A tryptophan on one of the target's strands was the most distinctive residue of the site examined here. The target was a SnoaL-like domain protein from Bacteroidota, and the binder was a helical minibinder of 81 residues. All structures and outcomes were computed, so each verdict reflects a predicted interface and not a measured affinity.

Target sequence: MLKIQKNNTPKKESITINNQNTMDLTKISNPTVKNAIEALQANDKNAWYAFFTDDVTFTDDGRTMNFKSFFDNAFNHKEKFLTIDQVDNDGKNITGNFYAGQWGTFKVFFNFHQQADGKFNRLDIGQAR

Starting binder: EEEEEEEEEEERLIQQIKRILPMIHYAIQEGDEELYLYQRRRLYRRIRELAKVAENPEERLEMLRRLAEEMGLDEVLELFD

In silico complex, binder last:
Amino acid sequence: MLKIQKNNTPKKESITINNQNTMDLTKISNPTVKNAIEALQANDKNAWYAFFTDDVTFTDDGRTMNFKSFFDNAFNHKEKFLTIDQVDNDGKNITGNFYAGQWGTFKVFFNFHQQADGKFNRLDIGQAR
Amino acid sequence: EEEEEEEEEEERLIQQIKRILPMIHYAIQEGDEELYLYQRRRLYRRIRELAKVAENPEERLEMLRRLAEEMGLDEVLELFD
Repeated sequence: MLKIQKNNTPKKESITINNQNTMDLTKISNPTVKNAIEALQANDKNAWYAFFTDDVTFTDDGRTMNFKSFFDNAFNHKEKFLTIDQVDNDGKNITGNFYAGQWGTFKVFFNFHQQADGKFNRLDIGQAR
Repeated sequence: EEEEEEEEEEERLIQQIKRILPMIHYAIQEGDEELYLYQRRRLYRRIRELAKVAENPEERLEMLRRLAEEMGLDEVLELFD
């Protein structure tokens, strides 16, 4: 009788609901870009940074910004894509709706620039139309 | 027809303002004065445009002013007045 209390309400909600944040990334044809986006979606900043060169350059709406400062903030606020709407340039140009924390949701682009060894030496992001 | 085009322009301007504010927040955080001044001028122009096209400009600008205030962007609050 008293043993049935073990499976009360709290445990069920935390597991099932959160796992639904895994979104369909099959549109991303570039495997390195796909893996980088997976790291972003999983809020795994160390995995994310590992895809980039140490001297990566970064722009937001055409303005040069500090890559690590920007993404440390983004990971602290669990910023991530909510949809992947379009993929171009051999899987390196991603467009989708992006959750930016308290600032809200924006349609954005992430344009990855990949060097021969597969790492990214530049990332350009910004608001898409 | 004209009403629909103005509503699309209004929504686009609101989204642009919401996008500029975090860039100002970043610029202040990093001490990047050049980025701050650039984004502040963009913000001002977008606020003026929104005031021209919005059906209820006072309501829209107050909403955006509150967002800026909640995020600690006191330096830009006067632009919404």

Each round introduced mutations into the incumbent, the best design up to that point, and compared the variant with it.

## Round 1: R19I, L21A, M71F

In the binder's first helix, R19 formed a salt bridge with target D60 and rested on target F106, while L21 lay against the target tryptophan, W103. Binder M71, in the third helix, touched target Q102 and W103. Per the model, R19I, L21A and M71F together probably impaired recognition severely. No reliable binding geometry emerged. Isoleucine cannot pair with D60, a plausible cause, though the other mutations may have contributed.

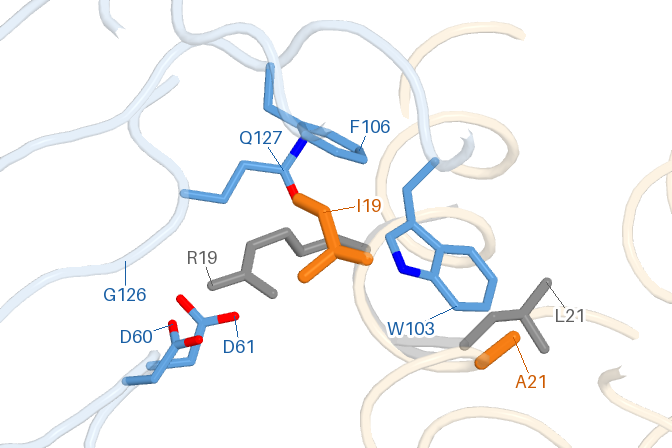
R19I and L21A are overlaid on the earlier pose near target D60, W103 and F106, with old side chains gray, new ones orange and target residues blue. These views use one predicted model apiece and draw its polar contacts as dashes; the description keeps to bonds found in a majority of the models.

## Round 2: K18R, R19A, H25K

Besides R19, this round changed first-helix K18, which grazed target W103 and F106, and H25, which leaned on W103. The combination of K18R, R19A and H25K seemed strongly unfavorable to predicted binding. The model could not place the variant with confidence. If losing R19 was responsible, a neighboring arginine did not compensate.

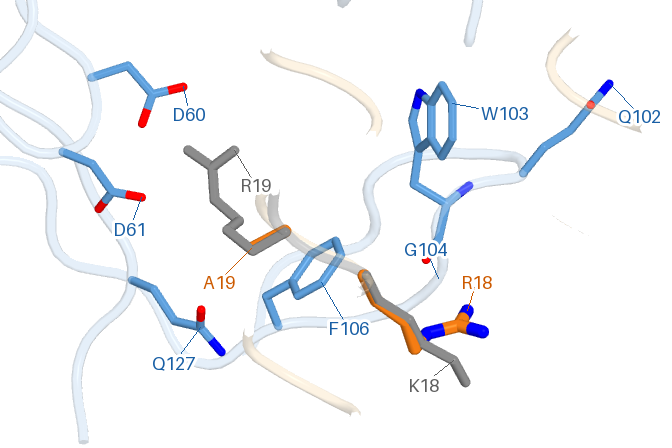
R19A and K18R are overlaid on the earlier pose near target D60, W103 and F106.

## Round 3: R12F

Binder R12, early in the first helix, had no stable target contact. The R12F variant was predicted to bind about equally and was not retained. F12 lay against target Q127 and R129, with a backbone hydrogen bond to Q127, and binder E9 paired with R129. Farther along, binder Y26 shifted from target M65 and N66 to S69, which lost its bond to binder E30. Gains and losses may have cancelled.

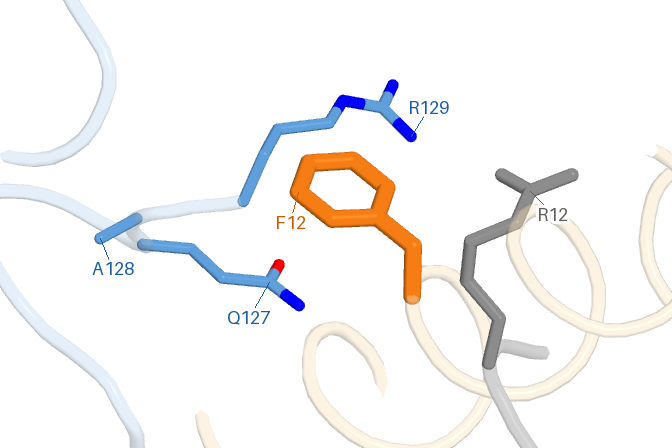
R12F is shown beside target Q127, A128 and R129.

## Round 4: P22G

Binder P22 sat in the first helix, against target W103. In the model, P22G probably impaired recognition. No dependable pose resulted. Glycine removes the proline ring and loosens the backbone, either of which might have mattered in this incumbent.

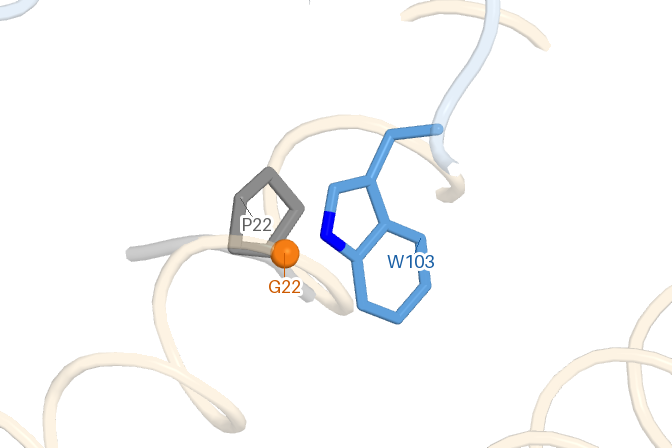
P22G is shown beside target W103.

## Round 5: R19V, P22M, Y38W

Binder R19 paired with target D60, P22 touched W103, and second-helix Y38 lay along target R63. Combining R19V, P22M and Y38W appeared highly unfavorable to predicted binding. The placement was too uncertain to assign contacts. Valine could not keep the salt bridge, but larger side chains at the other positions might also have interfered.

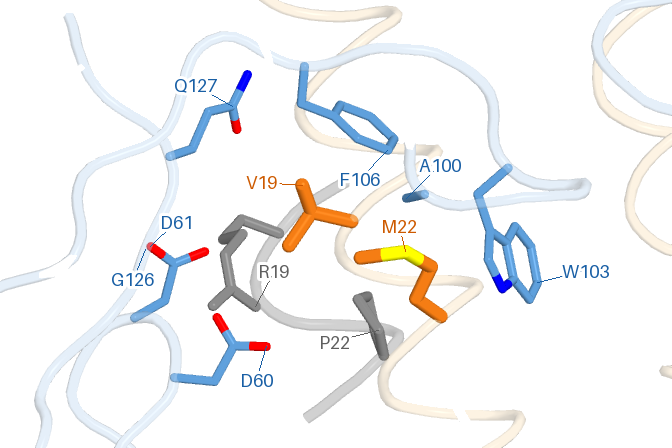
R19V and P22M are shown near target D60, W103 and F106.

## Round 6: Q16M, R19D, P22K, M71L

Binder Q16 had no lasting contact, R19 engaged target D60 and F106, and P22 and M71 bordered W103. The variant carrying Q16M, R19D, P22K and M71L was predicted to bind far worse. Again, no trustworthy complex was found. Aspartate at position 19 would face the like-charged D60, a likely but untested cause.

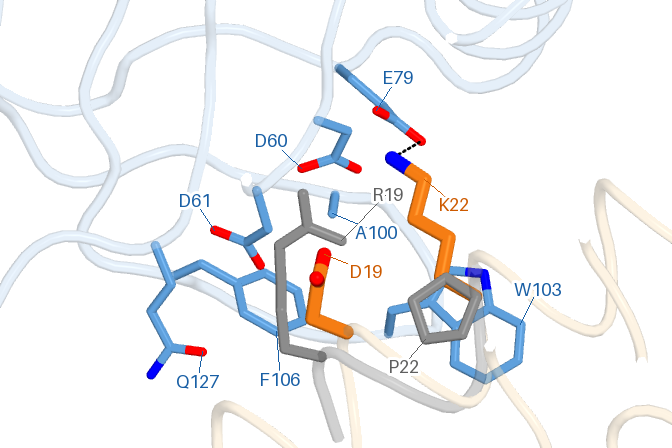
R19D and P22K are shown near target D60, D61, E79 and W103.

## Round 7: Y38D

Binder Y38 rested against R63, on a target loop. Per the model, Y38D probably enhanced recognition, and the variant became the incumbent. D38 formed a salt bridge with R63, while binder L35 lost contact with that residue. A complementary charge evidently suited this arginine better than an aromatic ring did.

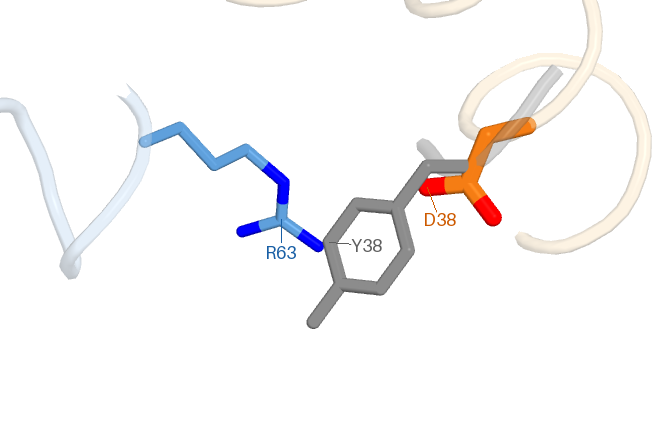
Y38D is shown beside target R63.

## Round 8: P22W

In the new incumbent, binder P22 still touched target W103. P22W seemed unfavorable to predicted binding. The tryptophan reached target M65 and F70 as well as W103, and binder L35 regained R63. However, binder M23 lost D60 and L73 lost W103, suggesting that the bulky ring made its contacts by displacing others.

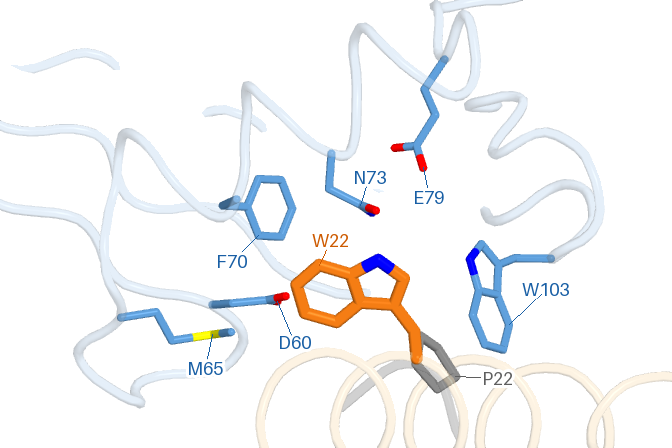
P22W is shown among target M65, F70 and W103.

## Round 9: M23I, Y26A, Q29M

In the first helix, binder M23 touched target D60, R63 and M65, and Q29 brushed S69 and N73. Y26 lay on M65 and hydrogen-bonded to the N66 backbone. The M23I, Y26A and Q29M variant probably bound worse, by prediction. I23 kept D60 and M65, A26 only skimmed M65, and M29 made no steady contact. Losing the tyrosine ring may have outweighed new contacts from binder L35 to R63 and R42 to D61.

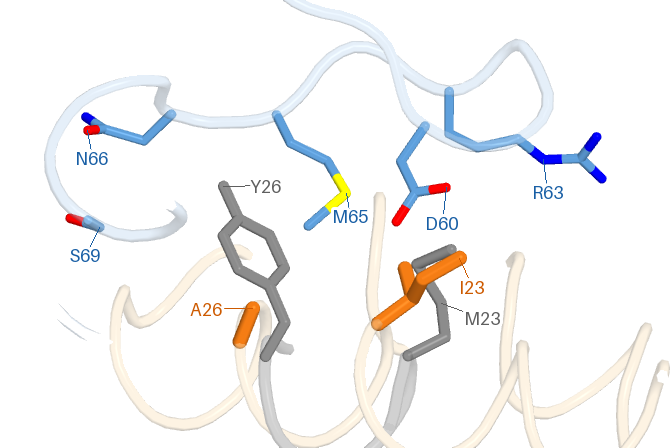
M23I and Y26A are shown near target D60, R63, M65 and N66.

## Round 10: L67F

Binder L67, in the third helix, touched target W103. According to the model, L67F probably enhanced recognition greatly, and it was carried forward. F67 kept the same partner, presumably offering the indole a broader, flatter surface. Elsewhere, binder R42 formed a salt bridge with target D61, M23 reached D61 and L35 returned to R63, so the whole binder may have seated better.

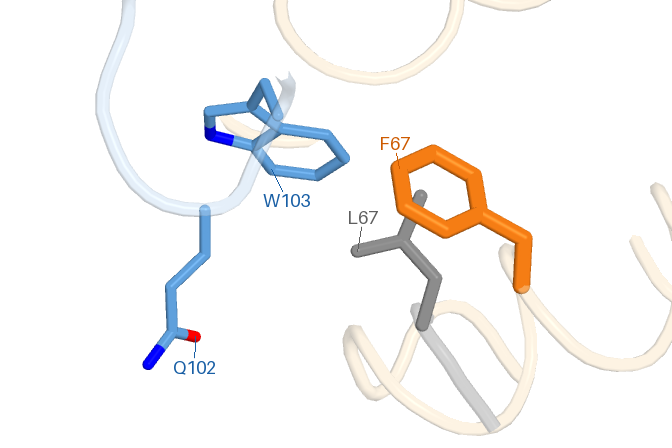
L67F is shown beside target Q102 and W103.

## Round 11: P22L, E30A, D38N, L73A

Binder P22 and the loop residue L73 touched target W103, E30 hydrogen-bonded to S69, and D38 paired with R63. Together, P22L, E30A, D38N and L73A appeared strongly unfavorable to predicted binding. L22 kept W103, but neither alanine held a contact, and N38 replaced the salt bridge with a neutral hydrogen bond and packing. Weaker charge pairing and reduced cover of W103 were both plausible causes.

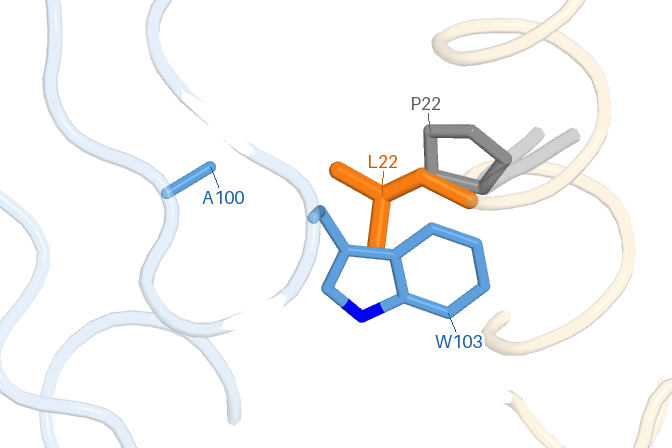
P22L is shown beside target A100 and W103.

## Round 12: R12F, P22G, E30Q

Binder R12 still lacked a stable partner, P22 touched target W103, and E30 bonded to S69. The R12F, P22G and E30Q variant was predicted to bind better and became the incumbent. F12 again engaged Q127 and R129, while G22 and Q30 scarcely reached their former partners. Binder E9 paired with R129, Q15 met F106 and Q16 bonded to Q127, although L21 lost W103 and M23 lost R63.

The longer contact along the first helix may explain the gain. However, R12F alone had been neutral and P22G alone unfavorable, so E30Q or the intervening Y38D and L67F apparently altered their effects.

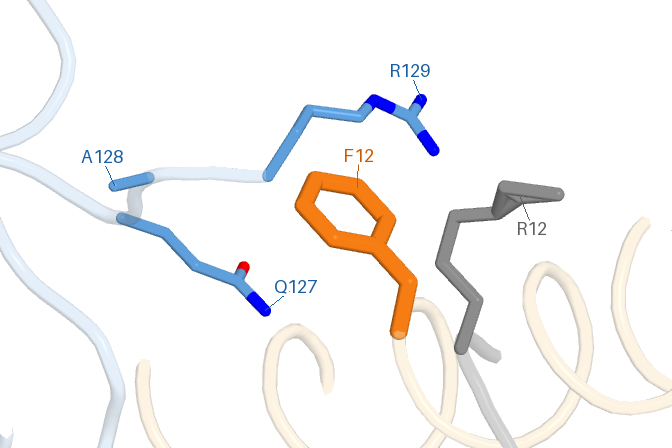
R12F is shown with target Q127, A128 and R129.

## Round 13: E9Y, L21R, Y26Q, M71R

Binder E9 paired with target R129, L21 grazed W103, and M71 touched Q102 and W103. Y26 covered M65 and S69 and bonded to the N66 backbone. Per the model, E9Y, L21R, Y26Q and M71R probably impaired recognition severely. No credible pose remained. The set removed a charge partner and an aromatic ring while placing charges around W103, and these effects could not be separated.

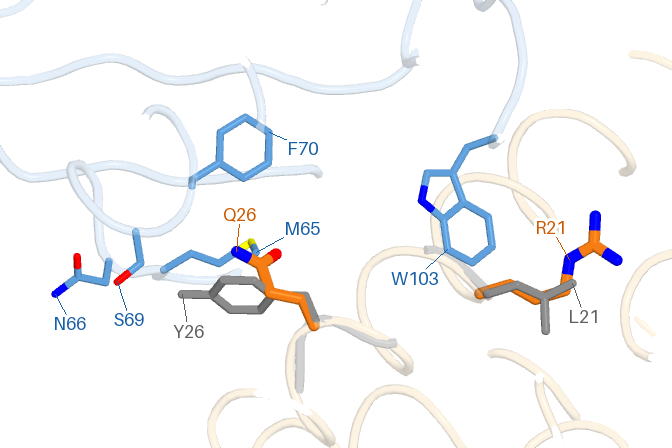
Y26Q and L21R are overlaid on the earlier pose near target M65, S69, F70 and W103.

## Round 14: Q15S, R48K, E49A, M71G

Binder Q15 rested on target F106, and M71 on Q102 and W103, whereas second-helix R48 and E49 had no steady contacts. Q15S, R48K, E49A and M71G together seemed favorable to predicted binding, and all were retained. S15 hydrogen-bonded to Q127, which lost its bonds to binder F12 and Q16. G71 made only marginal contact, and K48 and A49 stayed off the interface. Binder L21 regained W103, M23 traded D61 for M65, and Y26 bonded to the F70 backbone. Smaller side chains may have let the binder settle differently, though no mutation was isolated.

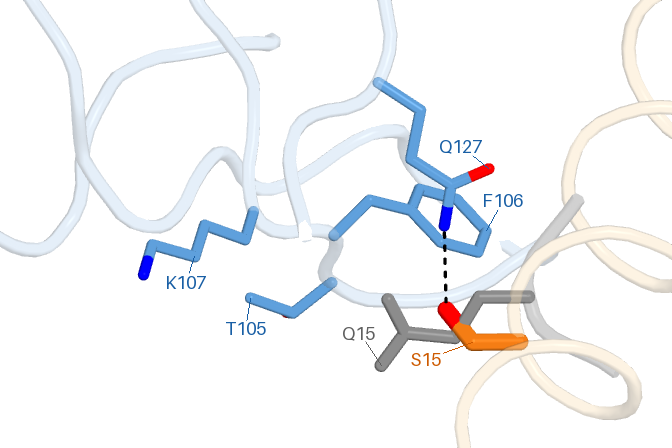
Q15S is shown near target F106 and Q127.

## Round 15: R60V

Binder R60, in the third helix, had no persistent target contact. The R60V variant was predicted to bind about equally and was not adopted. V60 likewise stayed clear of the target, consistent with the neutral result, and a new contact between binder L35 and target M65 brought no evident benefit.

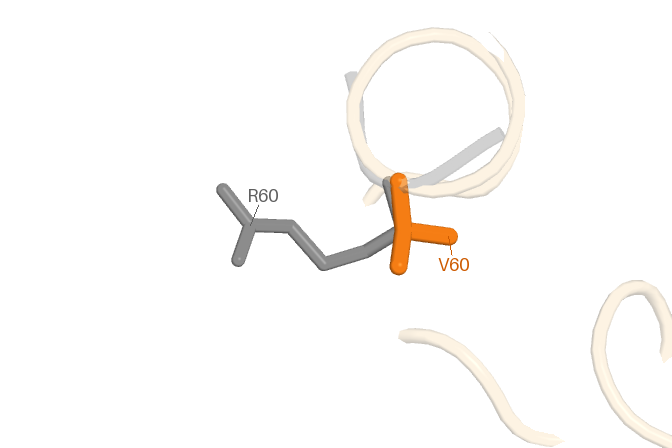
R60V is shown with no target residue close enough to draw.

## Round 16: E9D, Y26H, L73Y

Binder E9 paired with target R129, and L73 touched W103. Y26 spanned M65, S69, F70 and N73 and bonded to the F70 backbone. In the model, E9D, Y26H and L73Y probably impaired recognition greatly. D9 lost R129, and H26 kept only M65 and S69, perhaps because both had less reach. The bond from binder S15 to Q127 also disappeared. Y73 touched Q102 and W103 and hydrogen-bonded to the latter, but this evidently did not compensate.

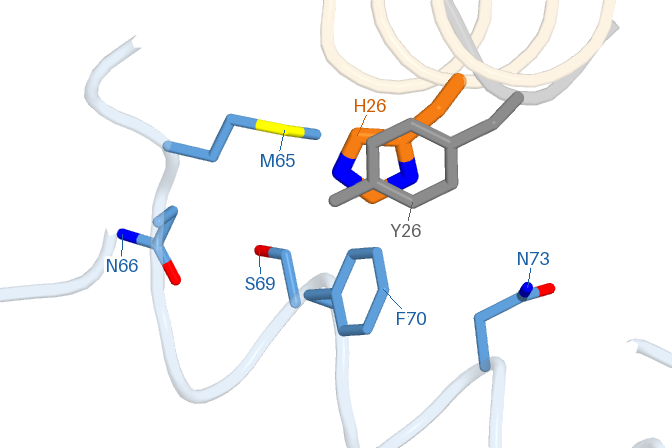
Y26H is shown among target M65, S69, F70 and N73.

## Round 17: K18R, R19F, Q30N, L73F

Binder R19 now formed salt bridges with target D60 and D61 and lay along F106, G126 and Q127. K18 touched F106, Q30 brushed S69, and L73 met W103. The set of K18R, R19F, Q30N and L73F appeared strongly unfavorable to predicted binding. R18 bonded to the W103 backbone and N30 to S69, but F73 lost W103. F19 preserved much of the arginine's packing without its salt bridges, suggesting that bulk could not substitute for charge, although the loss at position 73 may also have counted.

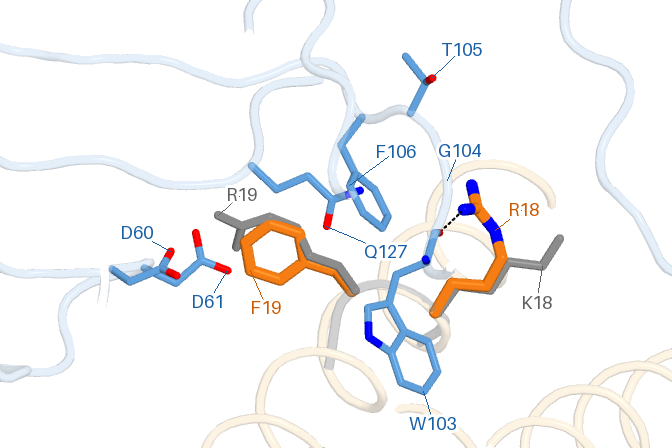
R19F and K18R are shown near target D60, D61, W103 and F106, with the old binder overlaid on the new pose.

## Round 18: Y26F

Binder Y26 covered target M65, S69, F70 and N73 and hydrogen-bonded to the F70 backbone. The Y26F variant was predicted to bind about equally, so the incumbent stood. F26 kept the packing without the hydrogen bond, implying that the ring mattered more than the hydroxyl.

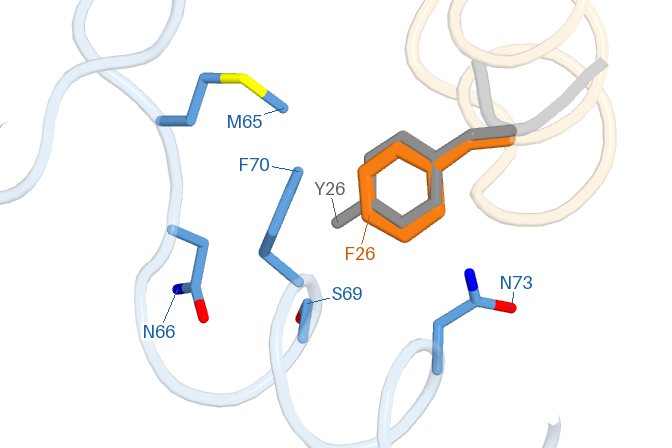
Y26F is shown among target M65, S69, F70 and N73.

## Final design

The best design came from round 14 and carried R12F, Q15S, P22G, E30Q, Y38D, R48K, E49A, L67F and M71G. It was predicted to bind far better than the starting binder, with a confidently modelled interface.

Final binder: EEEEEEEEEEEFLISQIKRILGMIHYAIQQGDEELYLDQRRRLYRRIKALAKVAENPEERLEMLRRFAEEGGLDEVLELFD

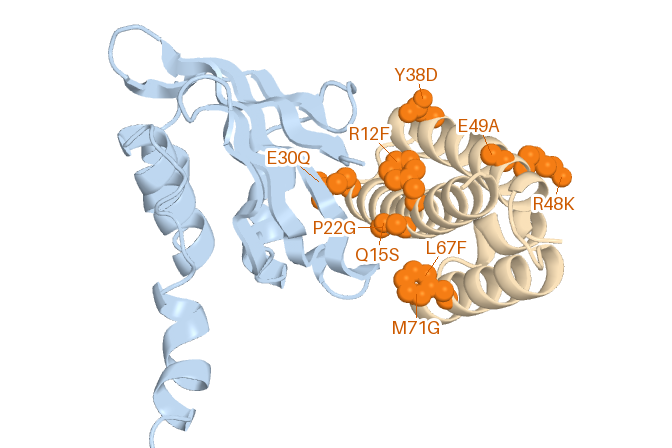
The final complex is shown with the target pale blue, the binder pale orange and side chains that differ from the start as orange spheres.

## What the predictions favored

The predictions favored enclosing target W103 with binder L21, H25, L73 and especially phenylalanine at position 67, the most beneficial single mutation. They also favored complementary charges along the target's loops: aspartate at binder position 38 for R63, and arginine at 19 for D60 and D61, supported by R42. Every variant lacking R19 was predicted to bind far worse, although each carried other mutations.

At binder position 26, tyrosine or phenylalanine suited the patch formed by target M65, S69, F70 and N73. Binder E9, F12 and S15 extended the interface to target Q127 and R129, though their individual benefits were not established.

The modelled results argued against tryptophan at binder position 22, where glycine was tolerated only in a later combination. On evidence from combined mutations alone, they also argued against replacing R19 or L73, shortening E9, neutralizing D38, or putting a smaller or more polar side chain at position 26.